# Antibody variants against a nucleotidyltransferase domain protein

The target is a nucleotidyltransferase domain protein from the Terrabacteria group.

Target sequence: MNPSLDLAALRAMLEDFFAGLPVQVYLFGSAARGALRRGSDLDVGVLPQAPLPVGLLSQLRERLEESNLLFRVDLVDLSQAPPELVQRVQTEGVRWIG

Starting Fv, with heavy (HC) and light (LC) chains each numbered sequentially: VH: QVQLQESGPGLVKPSETLSLTCTVSGFSVSDYNWHWVRQAPGKGLEWLGVIDDDGETTYNTPFTSRLTISVDTSKNQFSLKLSSVTAADTAVYYCAREVLLILDHWGQGTLVTVSS VL: EIVLTQSPDFQSVTPKEKVTITCRASQSVDYSVHWYQQKPDQSPKLLIKHADSLNSGIPSRFSGSGSGTDFTLTINSLEAEDAATYYCQQGFDDPFTFGQGTKLEIK

The predicted pose of the binder on its target:
């Protein structure tokens, strides 16, 4: 069974969720094609530009679990990530928000 | 920094097999998806196919019977074989890396001429 | 397969002018259109990812917009070095397909 990949649905959810918040959001990683076929996670990086409300990322994780997406999303708080990962995400990733 | 370099014969006789190799530097070939794209002289870009990080291949419909894409992890390379070539297969052949369904790095390209 | 149609095929442009190139998909591809620049005798170079995300190292005079079926590449103040052929590409479905290209020349 070959489930379809619909990154636009994910992007729209993230745009709605983060509307008006001071944040950059990146899609990153190398295996988007394989996420639907192998059960690999898609990686989403969030880079706050100012402090975010407490519990916001936990709320997003819960919303993603409840979604109709056929793939799993691994949320990474880039403010807590190693500098090398942040640089790689900013170079190779796709900035969807911010 | 990622670098991709195509190599192979620049001249191939009709009916023979065109064989090209892309050497990858800076990242493991096992961690990404890899594409071949070609461009006939004076024409646009034509997608040939992809091999993903699990070794699964997808080929553009006109090429499904003639095209093989493969990976050699020990050499950090991936390859293209196109059998039964004709003059219509004369083109510059590019290898490219895919990240997130985007071709973000391309090799310099190699011209392959199919001629008697 | 998804057909991408670019407009115009060719444009002769004066430096410092604004240039707009369009790409129309035969069906919705959501945001999955990418833009490439190809100079003579060179490989394509990625400019724009997923309709509107500027690739690292690309000058800010380049921008992209659109979703669904209609996409636009804009060069806000053309430089002489921007003379090239520009391609859109969809990654929404296999096979990946490219537009036919738009050639920009400097007057």
């Amino acid at each position: 069974m070959n489930p379809s990949l619909d990154l636009a649905a994910l992007r729209a959810m993230l745009e709605d969720f983060f509307a008006g918040l001071p944040v950059q959001v990146y899609l990153f990683g190398s295996a988007a094609r394989g996420a639907l076929r192998r059960g690999s996670d898609l990686d989403v990086g969030v880079l706050p530009q100012a402090p975010l409300p407490v519990g916001l990322l936990s709320q997003l994780r819960e919303r993603l679990e409840e979604s109709n997406l056929l793939f799993r999303v691994d949320l990474v708080d880039l403010s807590q990530a190693p500098p090398e990962l942040v640089q790689r995400v900013q170079t190779e990733g796709v900035r969807w928000i911010g | 920094q990622v670098q991709l370099q195509e190599s192979g014969p620049g001249l191939v006789k009709p009916s023979e097999t065109l064989s090209l190799t892309c050497t990858v530097s800076g990242f493991s070939v096992s961690d990404y998806n890899w594409h071949w794209v070609r461009q006939a002289p004076g024409k646009g870009l034509e997608w040939l196919g992809v091999i993903d990080d699990d070794g699964e291949t997808t080929y553009n419909t006109p090429f499904t019977s003639r095209l093989t894409i493969s990976v050699d992890t020990s050499k950090n390379q991936f390859s293209l074989k196109l059998s039964s070539v004709t003059a219509a297969d004369t083109a510059v052949y590019y290898c490219a890396r895919e990240v997130l369904l985007i071709l973000d790095h391309w090799g310099q390209g190699t011209l392959v001429t199919v001629s008697s | 397969e998804i057909v991408l149609t670019q407009s115009p095929d060719f444009q002769s442009v004066t430096p410092k002018e604004k240039v707009t190139i369009t790409c129309r998909a035969s069906q919705s591809v959501d945001y999955s259109v990418h833009w490439y620049q190809q100079k003579p005798d060179q490989s394509p170079k990625l400019l724009i990812k997923h309709a509107d995300s500027l690739n690292s190292g690309i000058p800010s005079r380049f921008s992209g917009s659109g979703s669904g079926t209609d996409f636009t590449l804009t060069i806000n103040s053309l430089e002489a070095e921007d003379a090239a052929t520009y391609y859109c590409q969809q990654g929404f479905d296999d096979p990946f397909t490219f537009g036919q290209g738009t050639k920009l020349e400097i007057k």

All structures and outcomes described here are computed predictions that have not been verified by measurement.

## LC D94R

The LC D94R variant is predicted to bind far more weakly than the starting design. LC D94 forms a salt bridge with target R33, and arginine would put a like charge in its place. Repulsion is plausible, although the variant cannot be placed reliably on the target. The start remains the working design.

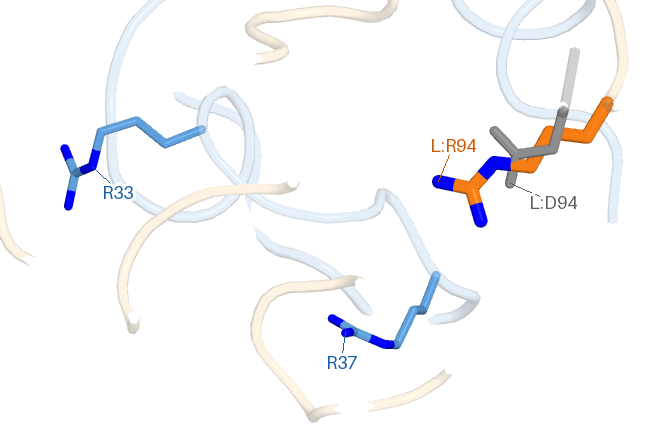
LC D94R beside target R33 and R37, with the old side chain gray, the new one orange and target residues blue. Throughout, dashed lines are the polar contacts of just the one model drawn; only those that persist from model to model count as bonds in the text.

## HC Y32Q, N33H and L101W

Together, HC Y32Q, N33H and L101W likely disfavor complex formation strongly. In the working design, HC Y32 rests on target S30 and hydrogen-bonds to R88 and E92, HC N33 grazes the target, and HC L101 packs against target R33. The variant has no dependable pose, so lost hydrogen bonds cannot be separated from possible crowding by tryptophan.

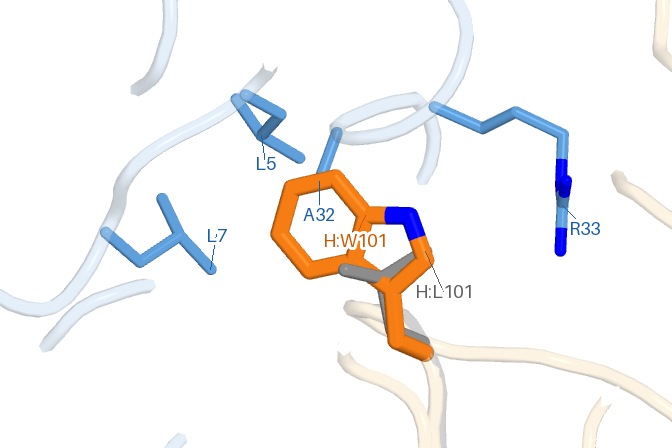
HC L101W, overlaid on the earlier pose, near target L5, L7, A32 and R33.

## LC S32I

The bottom line on LC S32I is much better predicted binding. Serine makes no lasting contact, whereas isoleucine reaches target L7, probably supplying a missing hydrophobic partner. LC D30 also gains packing against target L7, and LC K49 hydrogen-bonds to the backbone of target T91. This variant becomes the working design.

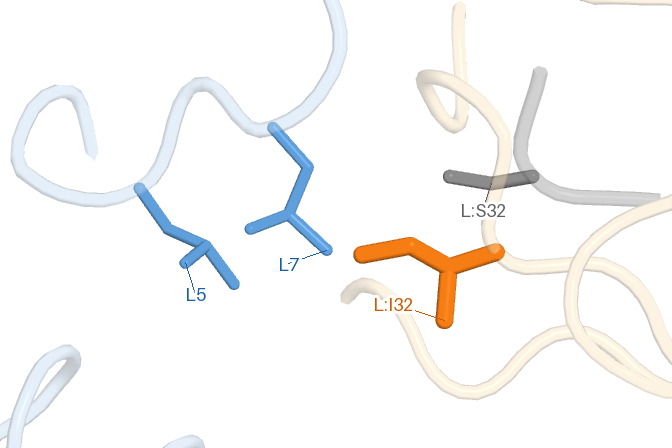
LC S32I with target L5 and L7.

## HC D52L and LC D30F

In modelled binding, the variant with HC D52L and LC D30F is improved. LC F30 packs against target L5 and A8, replacing an aspartate that bonds to the target backbone but lies near the like-charged target D6. HC L52 gives up salt bridges to target R37 and R38.

The pose shifts, bringing HC L101 onto target S4 and L7 and LC I32 onto S4, while HC Y32 loses its bond to target E92. Better packing and less repulsion may outweigh the losses, but neither mutation is tested alone. Both are carried forward.

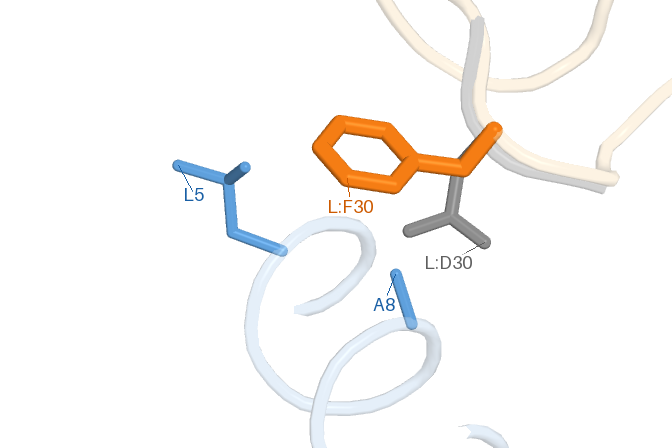
LC D30F near target L5 and A8, with the old binder overlaid on the new pose.

## LC F96Q

With LC F96Q, the binder's predicted affinity falls. The phenylalanine lies against target R33, which glutamine only brushes. A flat aromatic face probably supports the long arginine side chain better than a flexible amide does, and LC F96 stays.

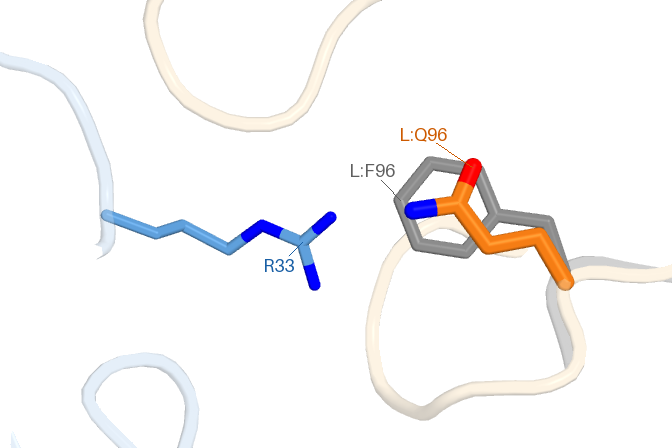
LC F96Q next to target R33.

## LC I32Q and D94E

The LC I32Q and D94E variant substantially underperforms the working design in predicted binding. Glutamine loses the isoleucine's packing against target S4, and the longer acid at LC 94 pairs with target R37 instead of R33. HC E56 loses its own bridge to that same R37. Either mutation may be responsible, but keeping a charge evidently need not keep its partner.

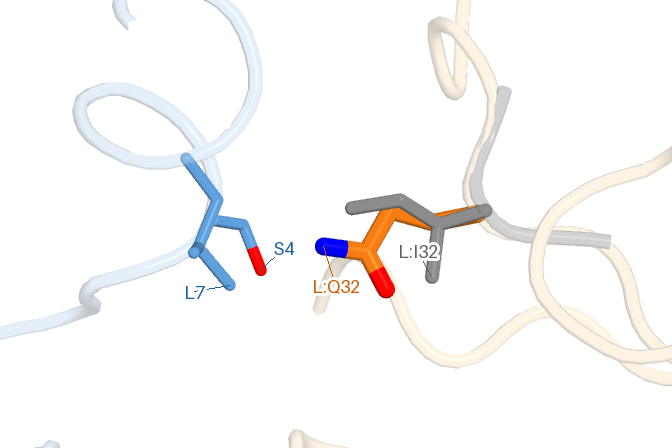
LC I32Q with target S4 and L7.

## HC L52T, D53I and E56D

HC L52T, D53I and E56D together likely disfavor complex formation. HC I53 lacks the aspartate's salt bridge to target R38 and its packing against A32. The shorter HC D56 no longer reaches target R37, and HC T52 makes no stable contact. HC E98 also loses its bridge to target R33, so weaker charge pairing is a reasonable explanation.

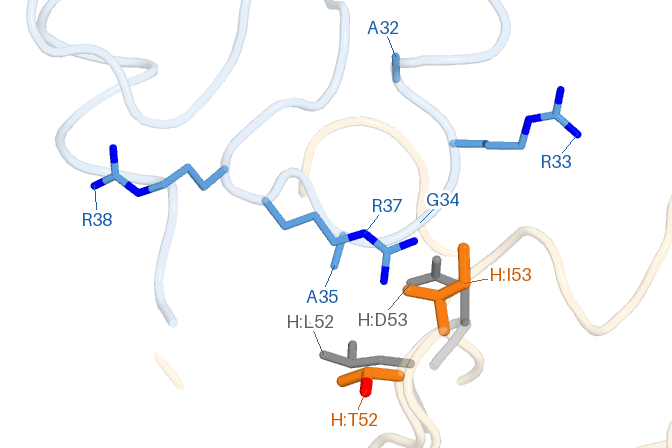
HC D53I and L52T near target A32, R33, R37 and R38.

## LC H50L

For LC H50L, the result is much poorer predicted binding. Histidine packs against target V94 and W96 and hydrogen-bonds to W96. Leucine offers neither a ring nor a polar side-chain group, which may explain why the variant finds no reliable pose.

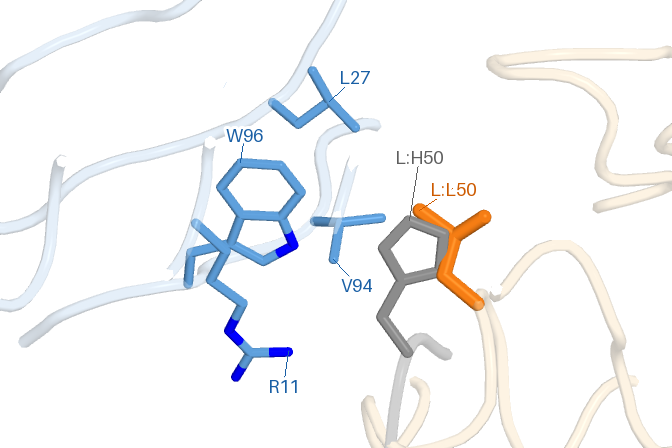
LC H50L among target R11, L27, V94 and W96.

## HC H35W

Computed binding is severely impaired in the HC H35W variant. Histidine only skims target R33 and tryptophan has no consistent contact, so direct contacts explain little. The larger ring may disturb its neighbors: packing is lost at target A32, R33 and W96 and gained at F28, S30 and R38.

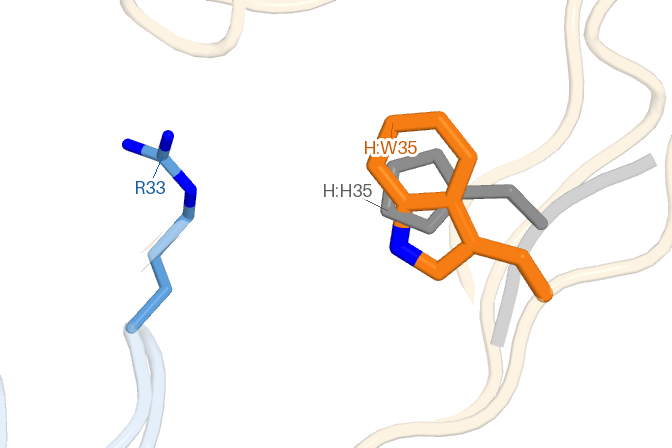
HC H35W and target R33.

## LC F92Q

When the binder carries LC F92Q, its expected affinity falls sharply. Phenylalanine packs against target S4 and L5 while its backbone hydrogen-bonds to N2 and S4. Glutamine makes only a hydrogen bond to target S4, suggesting that the ring helps hold this loop against the target's N-terminus.

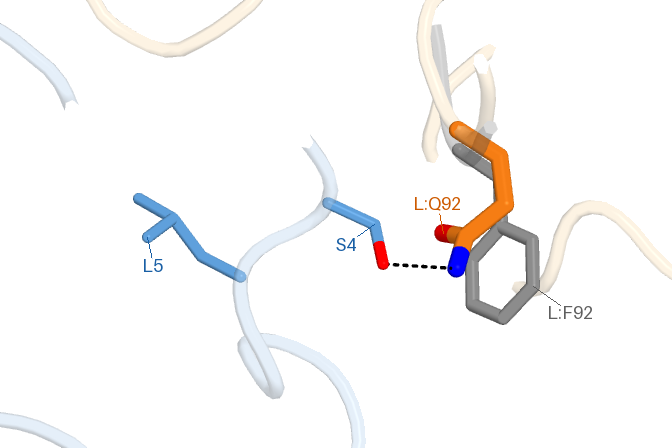
LC F92Q beside target S4 and L5.

## LC S53I

The LC S53I variant trails the working design by a wide margin in predicted binding. Serine fits against target V94 and hydrogen-bonds to the backbone of R95. Isoleucine lacks the hydroxyl and makes only glancing contact, and HC D53 also loses its hold on target A32 and R38. This spot on the target strand appears to suit a small polar side chain.

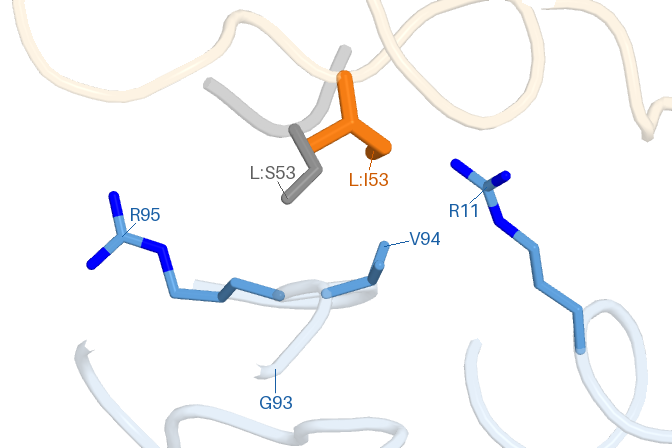
LC S53I near target R11, G93, V94 and R95.

## LC F30Y

LC F30Y likely leaves complex formation about the same. Both rings pack against target L5 and A8, and the added hydroxyl appears neither to find a partner nor to obstruct anything. The working design keeps phenylalanine.

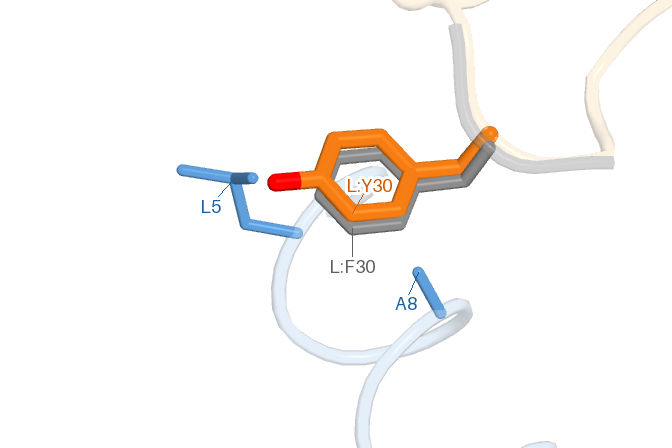
LC F30Y with target L5 and A8.

## HC D54Y with LC F30W and Y31M

The net effect of HC D54Y with LC F30W and Y31M is far poorer modelled binding. HC Y54 forfeits a salt bridge to target R38, and LC W30 keeps target A8 but loses L5. LC Y31 spans target L7, A8, R11 and W96, whereas methionine retains only R11. Any of these losses could contribute.

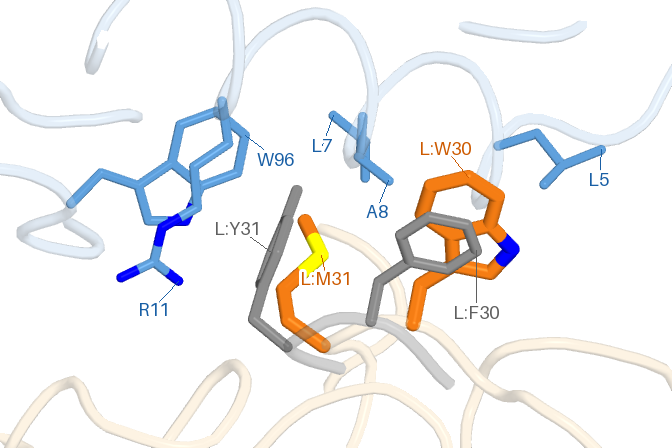
LC Y31M and F30W near target L5, L7, A8, R11 and W96.

## LC F30V and D52Q

In predicted binding, the LC F30V and D52Q variant is greatly impaired. The smaller valine touches target A8 without reaching L5, and the neutral glutamine loses the salt bridge to target R11. LC I32 also comes away from target S4. Reduced coverage of the helix may matter, although the two mutations are not separated.

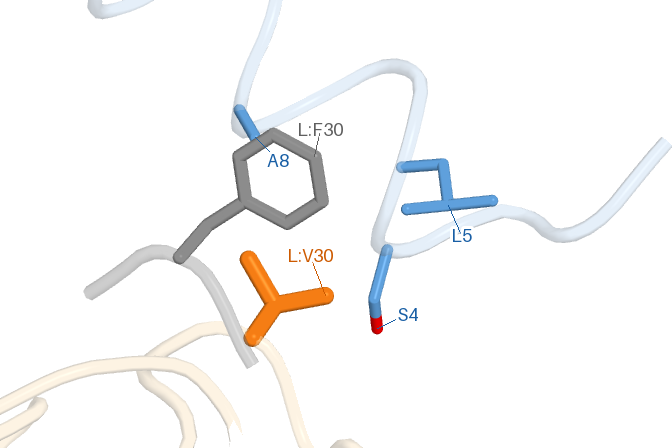
LC F30V beside target S4, L5 and A8.

## HC D53Y and LC D93G

With HC D53Y and LC D93G, computed affinity drops steeply. Tyrosine packs along target A35, L36 and R37 and bonds to the backbone there, but gives up the salt bridge to R38. Glycine removes a hydrogen bond to target N2 and may loosen its loop. HC D54 and E98 also lose salt bridges, and the new contacts apparently fail to compensate.

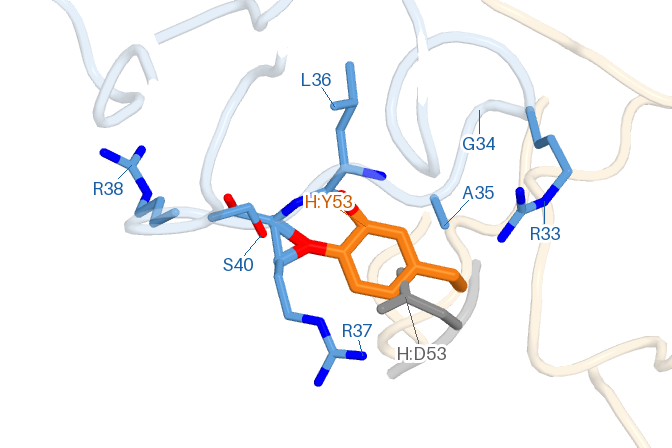
HC D53Y along target A35, L36, R37 and R38.

## HC N33Y and D54E with LC S56Q

The variant combining HC N33Y and D54E with LC S56Q is predicted to bind far less well than the working design. HC Y33 gains contact with target A31, R33 and G34, but HC E54 loses the bridge to target R38, and HC D53 leaves target A32. LC Q56 touches target T91 just as serine does. Disturbance of the acidic HC loop may cost more than the new ring provides.

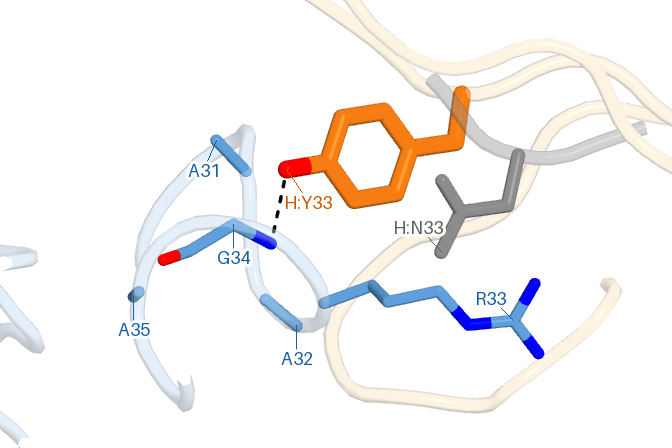
HC N33Y near target A31 through A35.

## HC N33S with LC Y31F and D52I

HC N33S with LC Y31F and D52I likely favors complex formation. LC F31 loses the tyrosine's hydrogen bonds to the target backbone but keeps its packing against L7, A8, R11 and W96. LC I52 exchanges the salt bridge to target R11 for a backbone hydrogen bond to R95, and HC S33 stays peripheral.

Elsewhere, HC D53, V99 and L101 gain contacts with target A35, S30 and N2, respectively, while LC H50 loses its backbone bond to target R11. The gain may reflect better overall seating and cannot be assigned to one mutation. All three are carried forward.

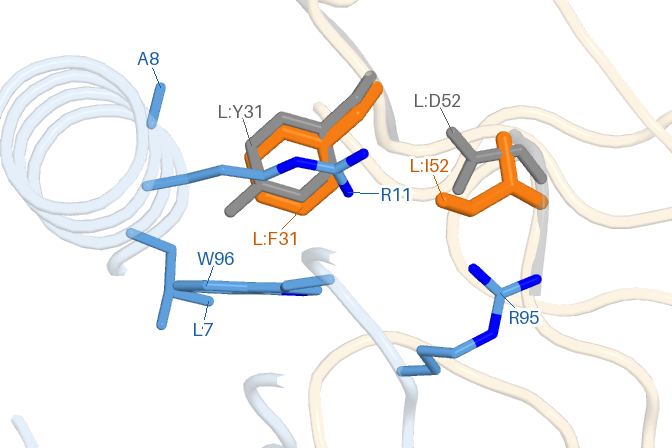
LC Y31F and D52I with target L7, A8, R11, R95 and W96.

## Final design and target preferences

The best design combines HC N33S and D52L with LC D30F, Y31F, S32I and D52I. It has a confidently modelled interface and is predicted to bind far better than the start.

Final sequence: VH: QVQLQESGPGLVKPSETLSLTCTVSGFSVSDYSWHWVRQAPGKGLEWLGVILDDGETTYNTPFTSRLTISVDTSKNQFSLKLSSVTAADTAVYYCAREVLLILDHWGQGTLVTVSS VL: EIVLTQSPDFQSVTPKEKVTITCRASQSVFFIVHWYQQKPDQSPKLLIKHAISLNSGIPSRFSGSGSGTDFTLTINSLEAEDAATYYCQQGFDDPFTFGQGTKLEIK

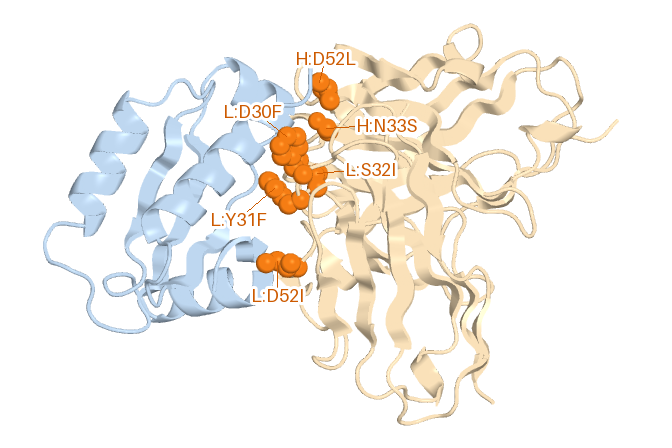
The final complex, with the target pale blue, the binder pale orange and side chains that differ from the start as orange spheres.

The predictions favor hydrophobic cover for the target's N-terminal helix: phenylalanine or tyrosine at LC 30, aromatic rings at LC 31 and 92, isoleucine at LC 32 and leucine at HC 101. Along the target strand from V94 to W96, they favor histidine at LC 50 and serine at LC 53, both of which combine packing with hydrogen bonding.

Around the target's arginine cluster, the predictions favor well-placed acids. LC D94 and HC E98 pair with target R33, supported by the ring of LC F96, while HC D53, D54 and E56 engage target R37 and R38. The acids at HC 52 and LC 52 appear dispensable, at least alongside the accompanying mutations.

The modelled results argue against positive charge at LC 94, glutamine in place of the rings at LC 92 and 96, aliphatic replacements at LC 50 and 53, and tryptophan at HC 35. Changing the length of a bridging acid also looks risky, although that evidence comes only from combined mutations.